# Mutating a minibinder against a YdaS family protein

The target is a YdaS family helix-turn-helix protein from Arsenophonus.

Target sequence: MERQTKEKIMSRYTQAEIANYFGCKQQSVAQWLSRSIPSQRVIPLCEMLKWNITPHELRPDIYPNPTDGIPADKQNTI

Starting binder: SLSPEERKDLEEERDDLAADIESLSGIIIWLRDKYPGDPKGKEGIKKNRKEYIENKERLAVVLDMLA

Co-folded model of the target and the binder:
Amino acid sequence: MERQTKEKIMSRYTQAEIANYFGCKQQSVAQWLSRSIPSQRVIPLCEMLKWNITPHELRPDIYPNPTDGIPADKQNTI
Amino acid sequence: SLSPEERKDLEEERDDLAADIESLSGIIIWLRDKYPGDPKGKEGIKKNRKEYIENKERLAVVLDMLA
């Protein structure tokens, strides 16, 4: 995961808080931040951060365009 | 043999891998439908298929360890 993306996440929540939200081990969250977040966790993490981070920012290899994965109602301009 | 903690960890990994495989399958279908013929979409499908295969391989190992 890119440093800027990791810093954006960590500015809002600790690894322990993220793990508690997902009901998983903090070690799993540490692995996500050092390597990559699993595909199933991308959208829920965006939701937790209230879409201040996008699926593209988390996994550009899975979501190749900047608006990919964002619900139409969150895109809300057109 | 597996300790109770080791078994619980593997069962959680099993469930996570199954969910990841399902998620990647849906993403591949979505990319194919949204970006037909687009090189960026084809590259995304290729990367998602690679991760799909890796997850299936790990899932097979985890299932064997739980057997």

Every structure and every effect on binding described here comes from computation, and none has been measured.

## D20T

What happens when D20, in the binder's first helix, becomes threonine?

Prediction: The mutant ranks lower than the starting design and is dropped. D20 hydrogen-bonds to the backbone of target Q40, which the neutral, branched threonine may reach less easily. The mutant cannot be placed reliably on the target, so its contacts are unknown.

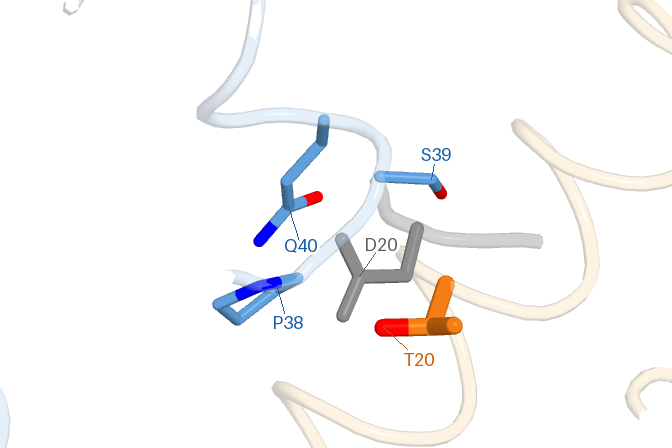
D20T, with the old side chain in gray, the new one in orange, and target P38, S39 and Q40 in blue. Dashes in these pictures mark polar contacts in a single prediction; the discussion ignores those that don't recur across predictions.

## Y35T+K40W

How does the binder fare with threonine at loop position 35 and tryptophan at position 40 in its second helix?

Prediction: It is predicted to bind far worse, and neither mutation is kept. Binder Y35 rests against target N65 and D68 and hydrogen-bonds to both, while binder K40 lies against target P64. The mutant's placement is uncertain, and the lost ring, the added bulk or both could be responsible.

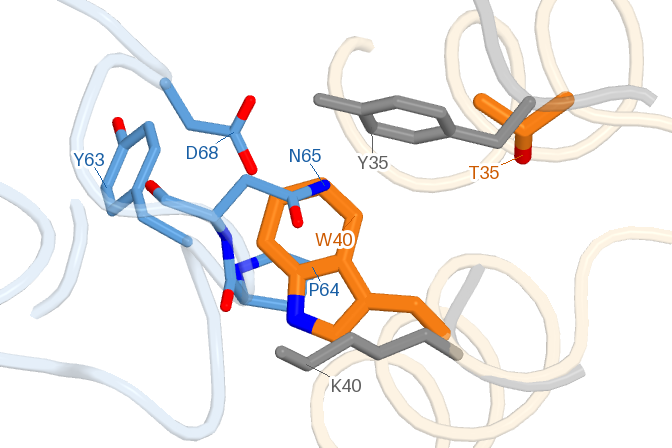
Y35T+K40W laid onto the earlier design's pose, with target Y63, P64, N65 and D68.

## Y35F

What if binder Y35 becomes phenylalanine?

Prediction: This mutant ranks lower, so tyrosine stays. No dependable complex emerges, but phenylalanine lacks only the hydroxyl, which suggests that the hydrogen bonds to target N65 and D68 contribute something the ring alone cannot.

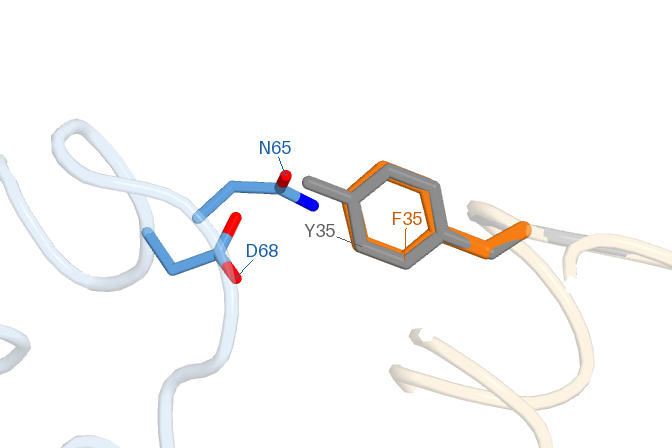
Y35F laid onto the earlier design's pose, beside target N65 and D68.

## D20Y

How does tyrosine compare with aspartate at binder position 20?

Prediction: It ranks far lower and is discarded. The mutant has no clear binding arrangement. A large, neutral ring plausibly fits poorly where the small carboxylate meets the backbone of target Q40.

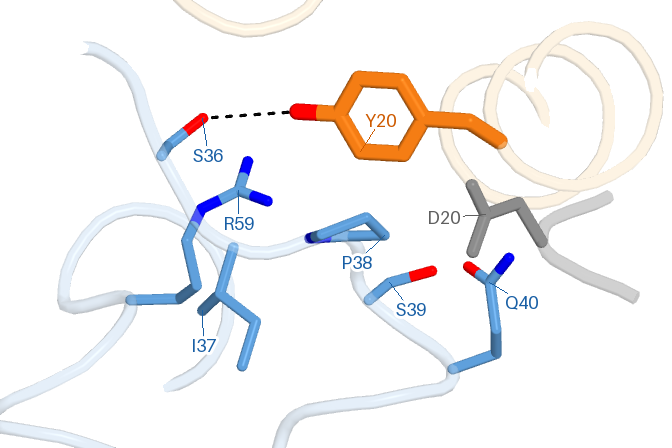
D20Y among target S36, I37, P38, S39, Q40 and R59.

## L24F

What does phenylalanine do in place of L24, in the binder's first helix?

Prediction: The mutant is predicted to bind far worse, leaving the starting design ahead. L24 sits against target S39. Both side chains are hydrophobic, so size or shape is the likely problem, though the modelled complex is too uncertain to confirm crowding.

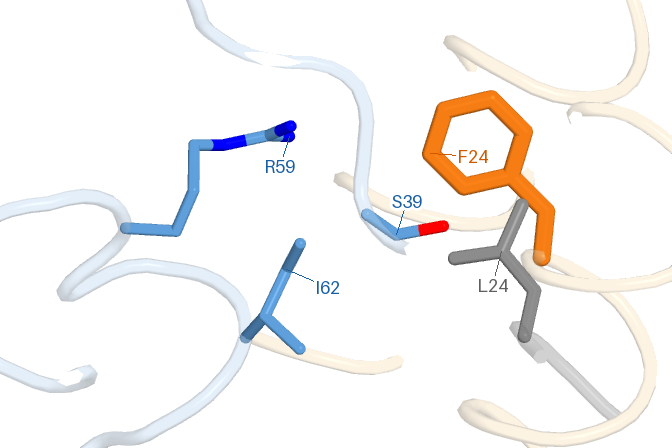
L24F with target S39, R59 and I62.

## A19G+D20E

What follows when neighbors A19 and D20 in the binder's first helix become glycine and glutamate?

Prediction: The pair ranks higher and becomes the best design so far. E20 retains the hydrogen bond to the backbone of target Q40, adds bonds to the backbone and side chain of S39, and nestles against P38 and S39. Binder S23 and L24 lose their close fit against target S39, while binder position 19 only grazes target Q40 before and after.

Glutamate's extra methylene probably brings its carboxylate within better reach of backbone NH groups, natural partners for a negative charge. However, neither mutation is tested alone, so the gain belongs to the pair.

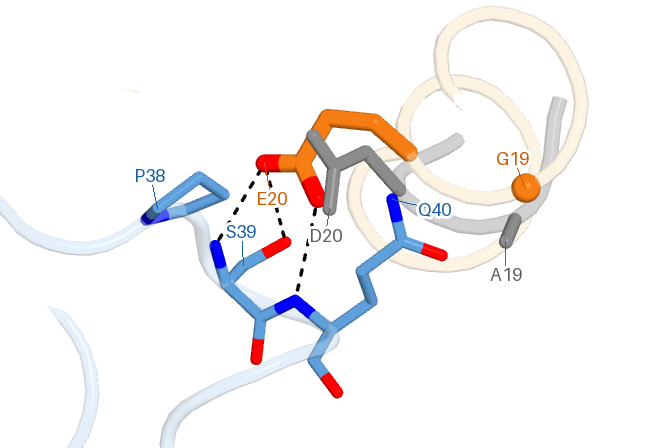
A19G+D20E beside target P38, S39 and Q40.

## N48Y

What is the effect of tyrosine at N48, in the binder's second helix?

Prediction: The mutant ranks far below the best design so far and is dropped. N48 only brushes target R59, D61 and I62, whereas Y48 hydrogen-bonds to the backbone and side chain of D61 and leans on I62. Elsewhere, binder L31 loses its contact with target P64. The ring may shift the binder, a reminder that new local contacts need not improve the whole interface.

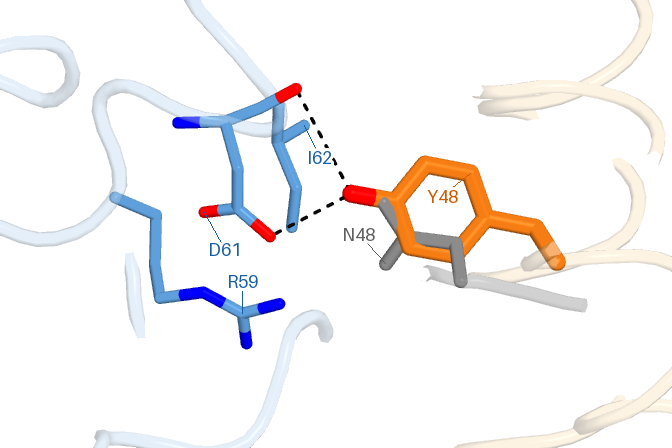
N48Y with target R59, D61 and I62.

## E20R+N48Q

How does the binder respond to arginine at position 20 together with glutamine at 48?

Prediction: It is predicted to bind far worse, and both mutations are rejected. Arginine removes the carboxylate that bonds to target S39 and Q40, and glutamine lengthens a side chain near target I62. No trustworthy complex results, and this mutant cannot separate the two effects.

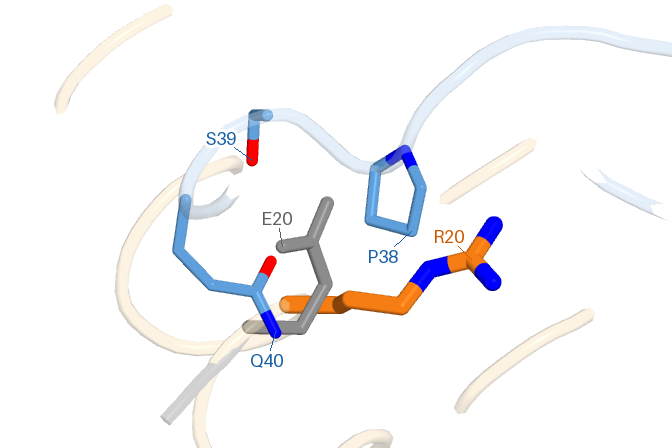
E20R from the double mutant, with target P38, S39 and Q40.

## E20R

What does the binder's E20R mutation do by itself?

Prediction: It also ranks far lower, so glutamate stays. Arginine is a positive hydrogen-bond donor, probably ill suited to the backbone NH groups of target S39 and Q40, although its placement is unresolved. E20R is enough to account for the previous loss, leaving the effect of N48Q unknown.

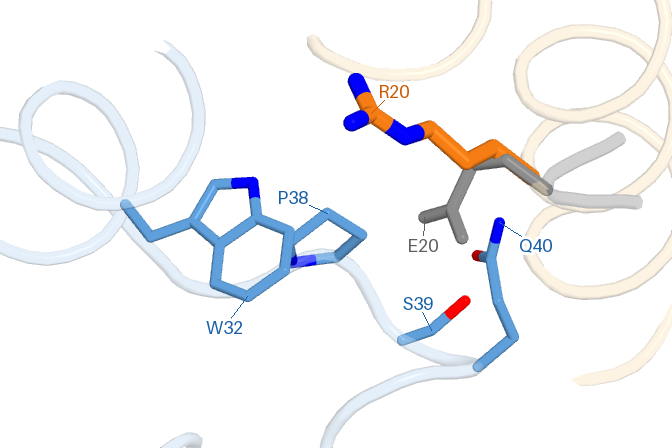
E20R with target W32, P38, S39 and Q40.

## E51L

What if E51, in the binder's second helix, becomes leucine?

Prediction: The mutant is predicted to bind better, and E51L joins A19G+D20E in the best design so far. E51 forms a salt bridge with target R59 but also lies near the negative target D61. L51 instead settles against target I62. Elsewhere, binder E20 gains a hydrogen bond to the side chain of target Q40, binder L24 regains target S39, and binder I27 reaches target Y63.

Relieved repulsion and added hydrophobic contact seem to outweigh the lost salt bridge. A charge pair is best judged together with its neighbors.

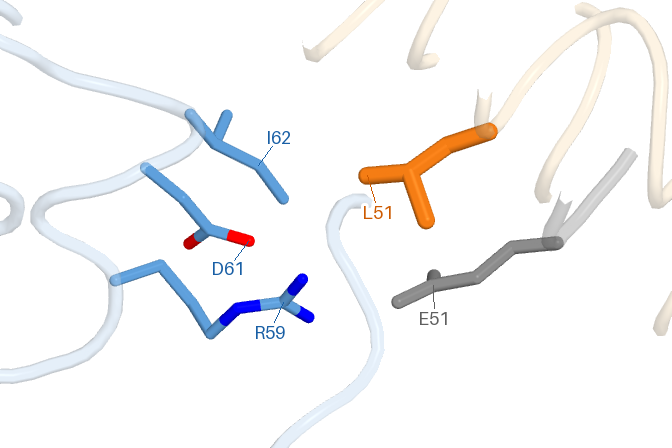
E51L beside target R59, D61 and I62.

## E20Q+L31V

How do glutamine at 20 and valine at 31, both in the binder's first helix, affect the design?

Prediction: Together they rank far lower and are not kept. Glutamine removes the charge facing target S39 and Q40, and valine shortens the side chain resting on target P64. Either could matter, and the mutant's binding geometry is too uncertain to say which.

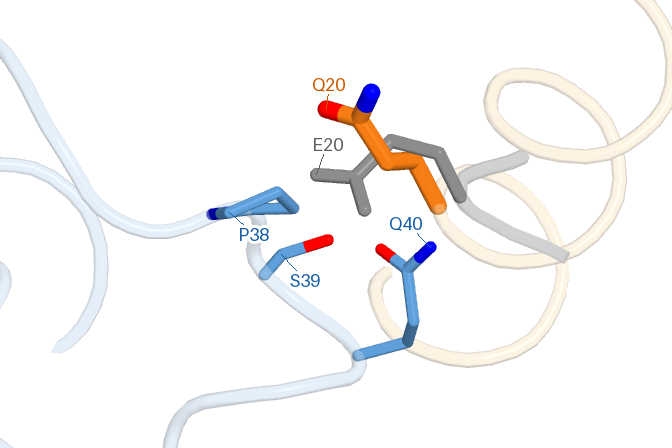
E20Q from the double mutant, with target P38, S39 and Q40.

## S23H

What comes of histidine at S23, in the binder's first helix?

Prediction: Binding is predicted to be far worse, so serine remains. S23 hydrogen-bonds to target S39 and the backbone of target Q40, fitting closely against the latter residue. An imidazole ring may be too large here, though there is no reliable structure to show it.

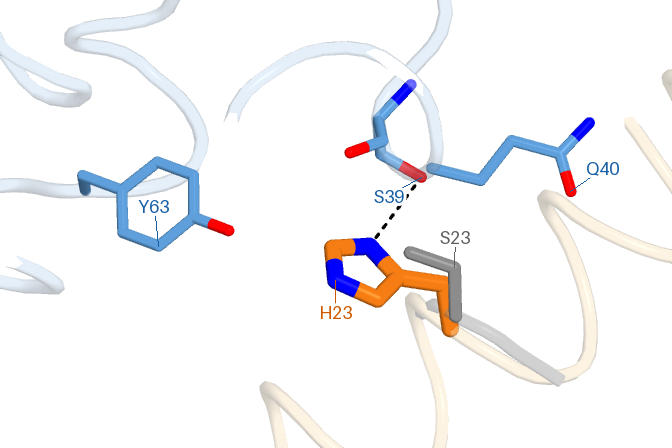
S23H with target S39, Q40 and Y63.

## I27A

What happens when I27, in the binder's first helix, becomes alanine?

Prediction: The mutant ranks far lower and is set aside. I27 makes hydrophobic contact with target I62 and Y63. The mutant finds no well-defined position on the target, perhaps because a lone methyl group cannot fill that space.

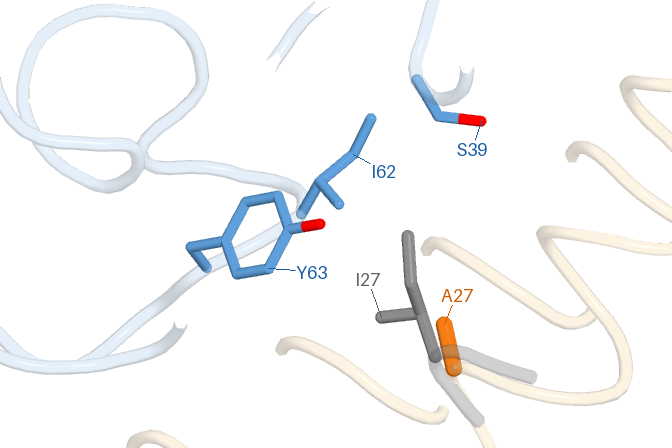
I27A laid onto the earlier design's pose, with target S39, I62 and Y63.

## K40R

How does arginine compare with lysine at position 40, in the binder's second helix?

Prediction: It ranks higher, and K40R is carried into the best design so far. By this stage K40 only skims target P64 and N65, whereas R40 hydrogen-bonds through its own backbone to N65. The positive charge is unchanged. A small local adjustment may be involved, but the contacts do not explain why arginine favors it.

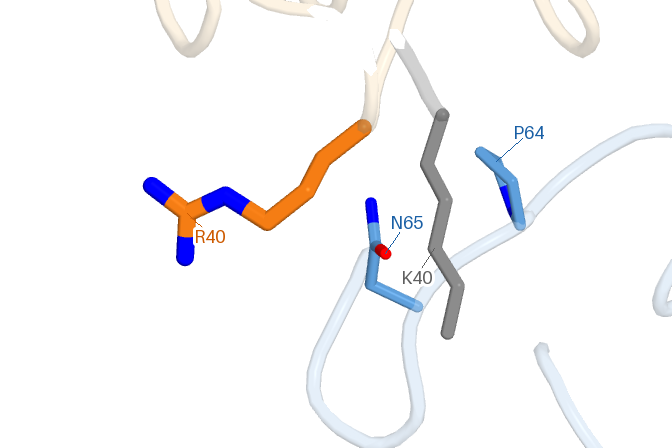
K40R beside target P64 and N65.

## I27A with R40 present

How does I27A fare in the binder that now carries R40?

Prediction: Again it is predicted to bind far worse and is dropped. I27 still lies against target I62 and Y63, and the alanine mutant again lacks a convincing placement. The gain from K40R apparently cannot replace this hydrophobic contact.

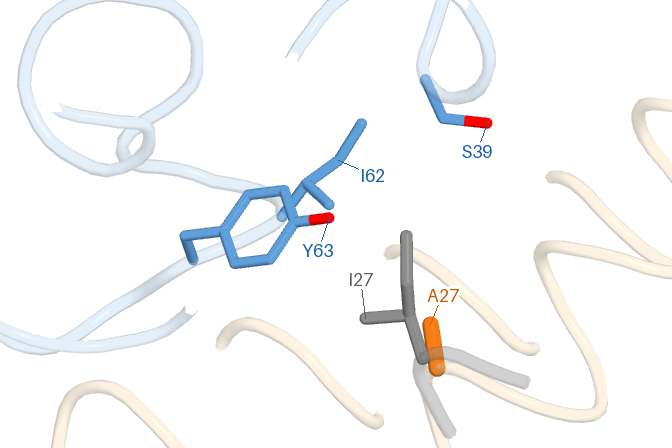
I27A superimposed on the earlier design's pose, near target S39, I62 and Y63.

## I27T

What about threonine at binder position 27?

Prediction: It ranks far lower, and isoleucine is retained. Threonine branches like isoleucine but is smaller and polar. Its contacts are undetermined, but together with alanine it suggests that target I62 and Y63 need a sizeable nonpolar partner.

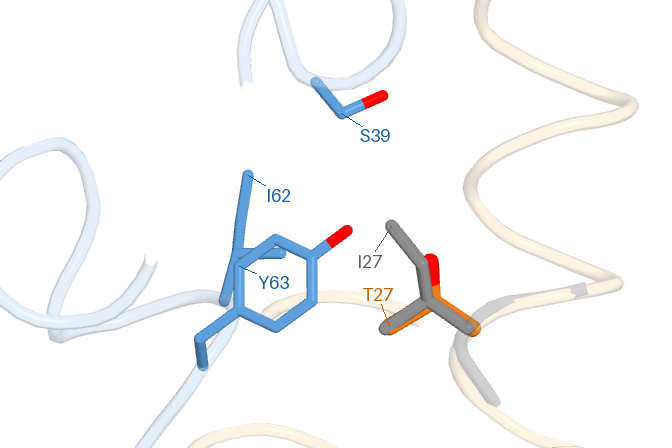
I27T laid onto the earlier design's pose, with target S39, I62 and Y63.

## A19G+D20E+K40R+E51L

The best design overall carries these four mutations. It ranks far higher than the start, and its interface is predicted with confidence.

Final binder: SLSPEERKDLEEERDDLAGEIESLSGIIIWLRDKYPGDPRGKEGIKKNRKLYIENKERLAVVLDMLA

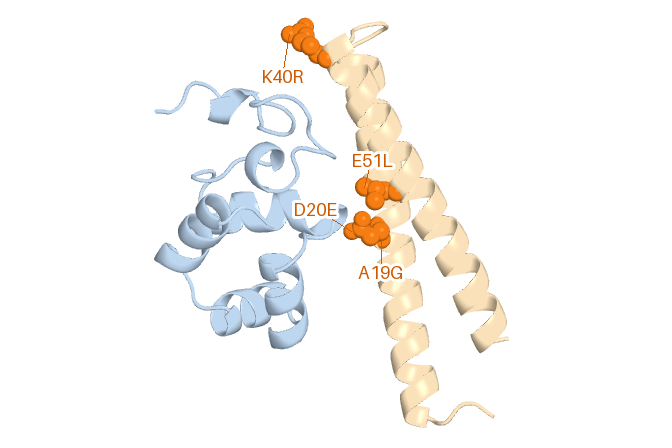
The whole final complex, with the target in pale blue, the binder in pale orange and side chains that differ from the start as orange spheres.

## What this target wants from a binder

Around target P38 to R41, the predictions favor closely fitted polar groups: glutamate at binder position 20 (introduced alongside G19), a small serine at 23, and leucine over phenylalanine beside them at 24. Binder D16, never varied, forms a salt bridge with target R41.

Around target I62 to P64, they favor aliphatic side chains, notably binder I27 and L51, with L31 and N48 also in contact. At target N65 and D68, they favor binder Y35 with its hydroxyl, and arginine over lysine at binder position 40.

The predictions argue against threonine, tyrosine or arginine at binder position 20, rings at 23, 24 or 48, smaller residues at 27, and probably a negative charge at 51 beside target D61.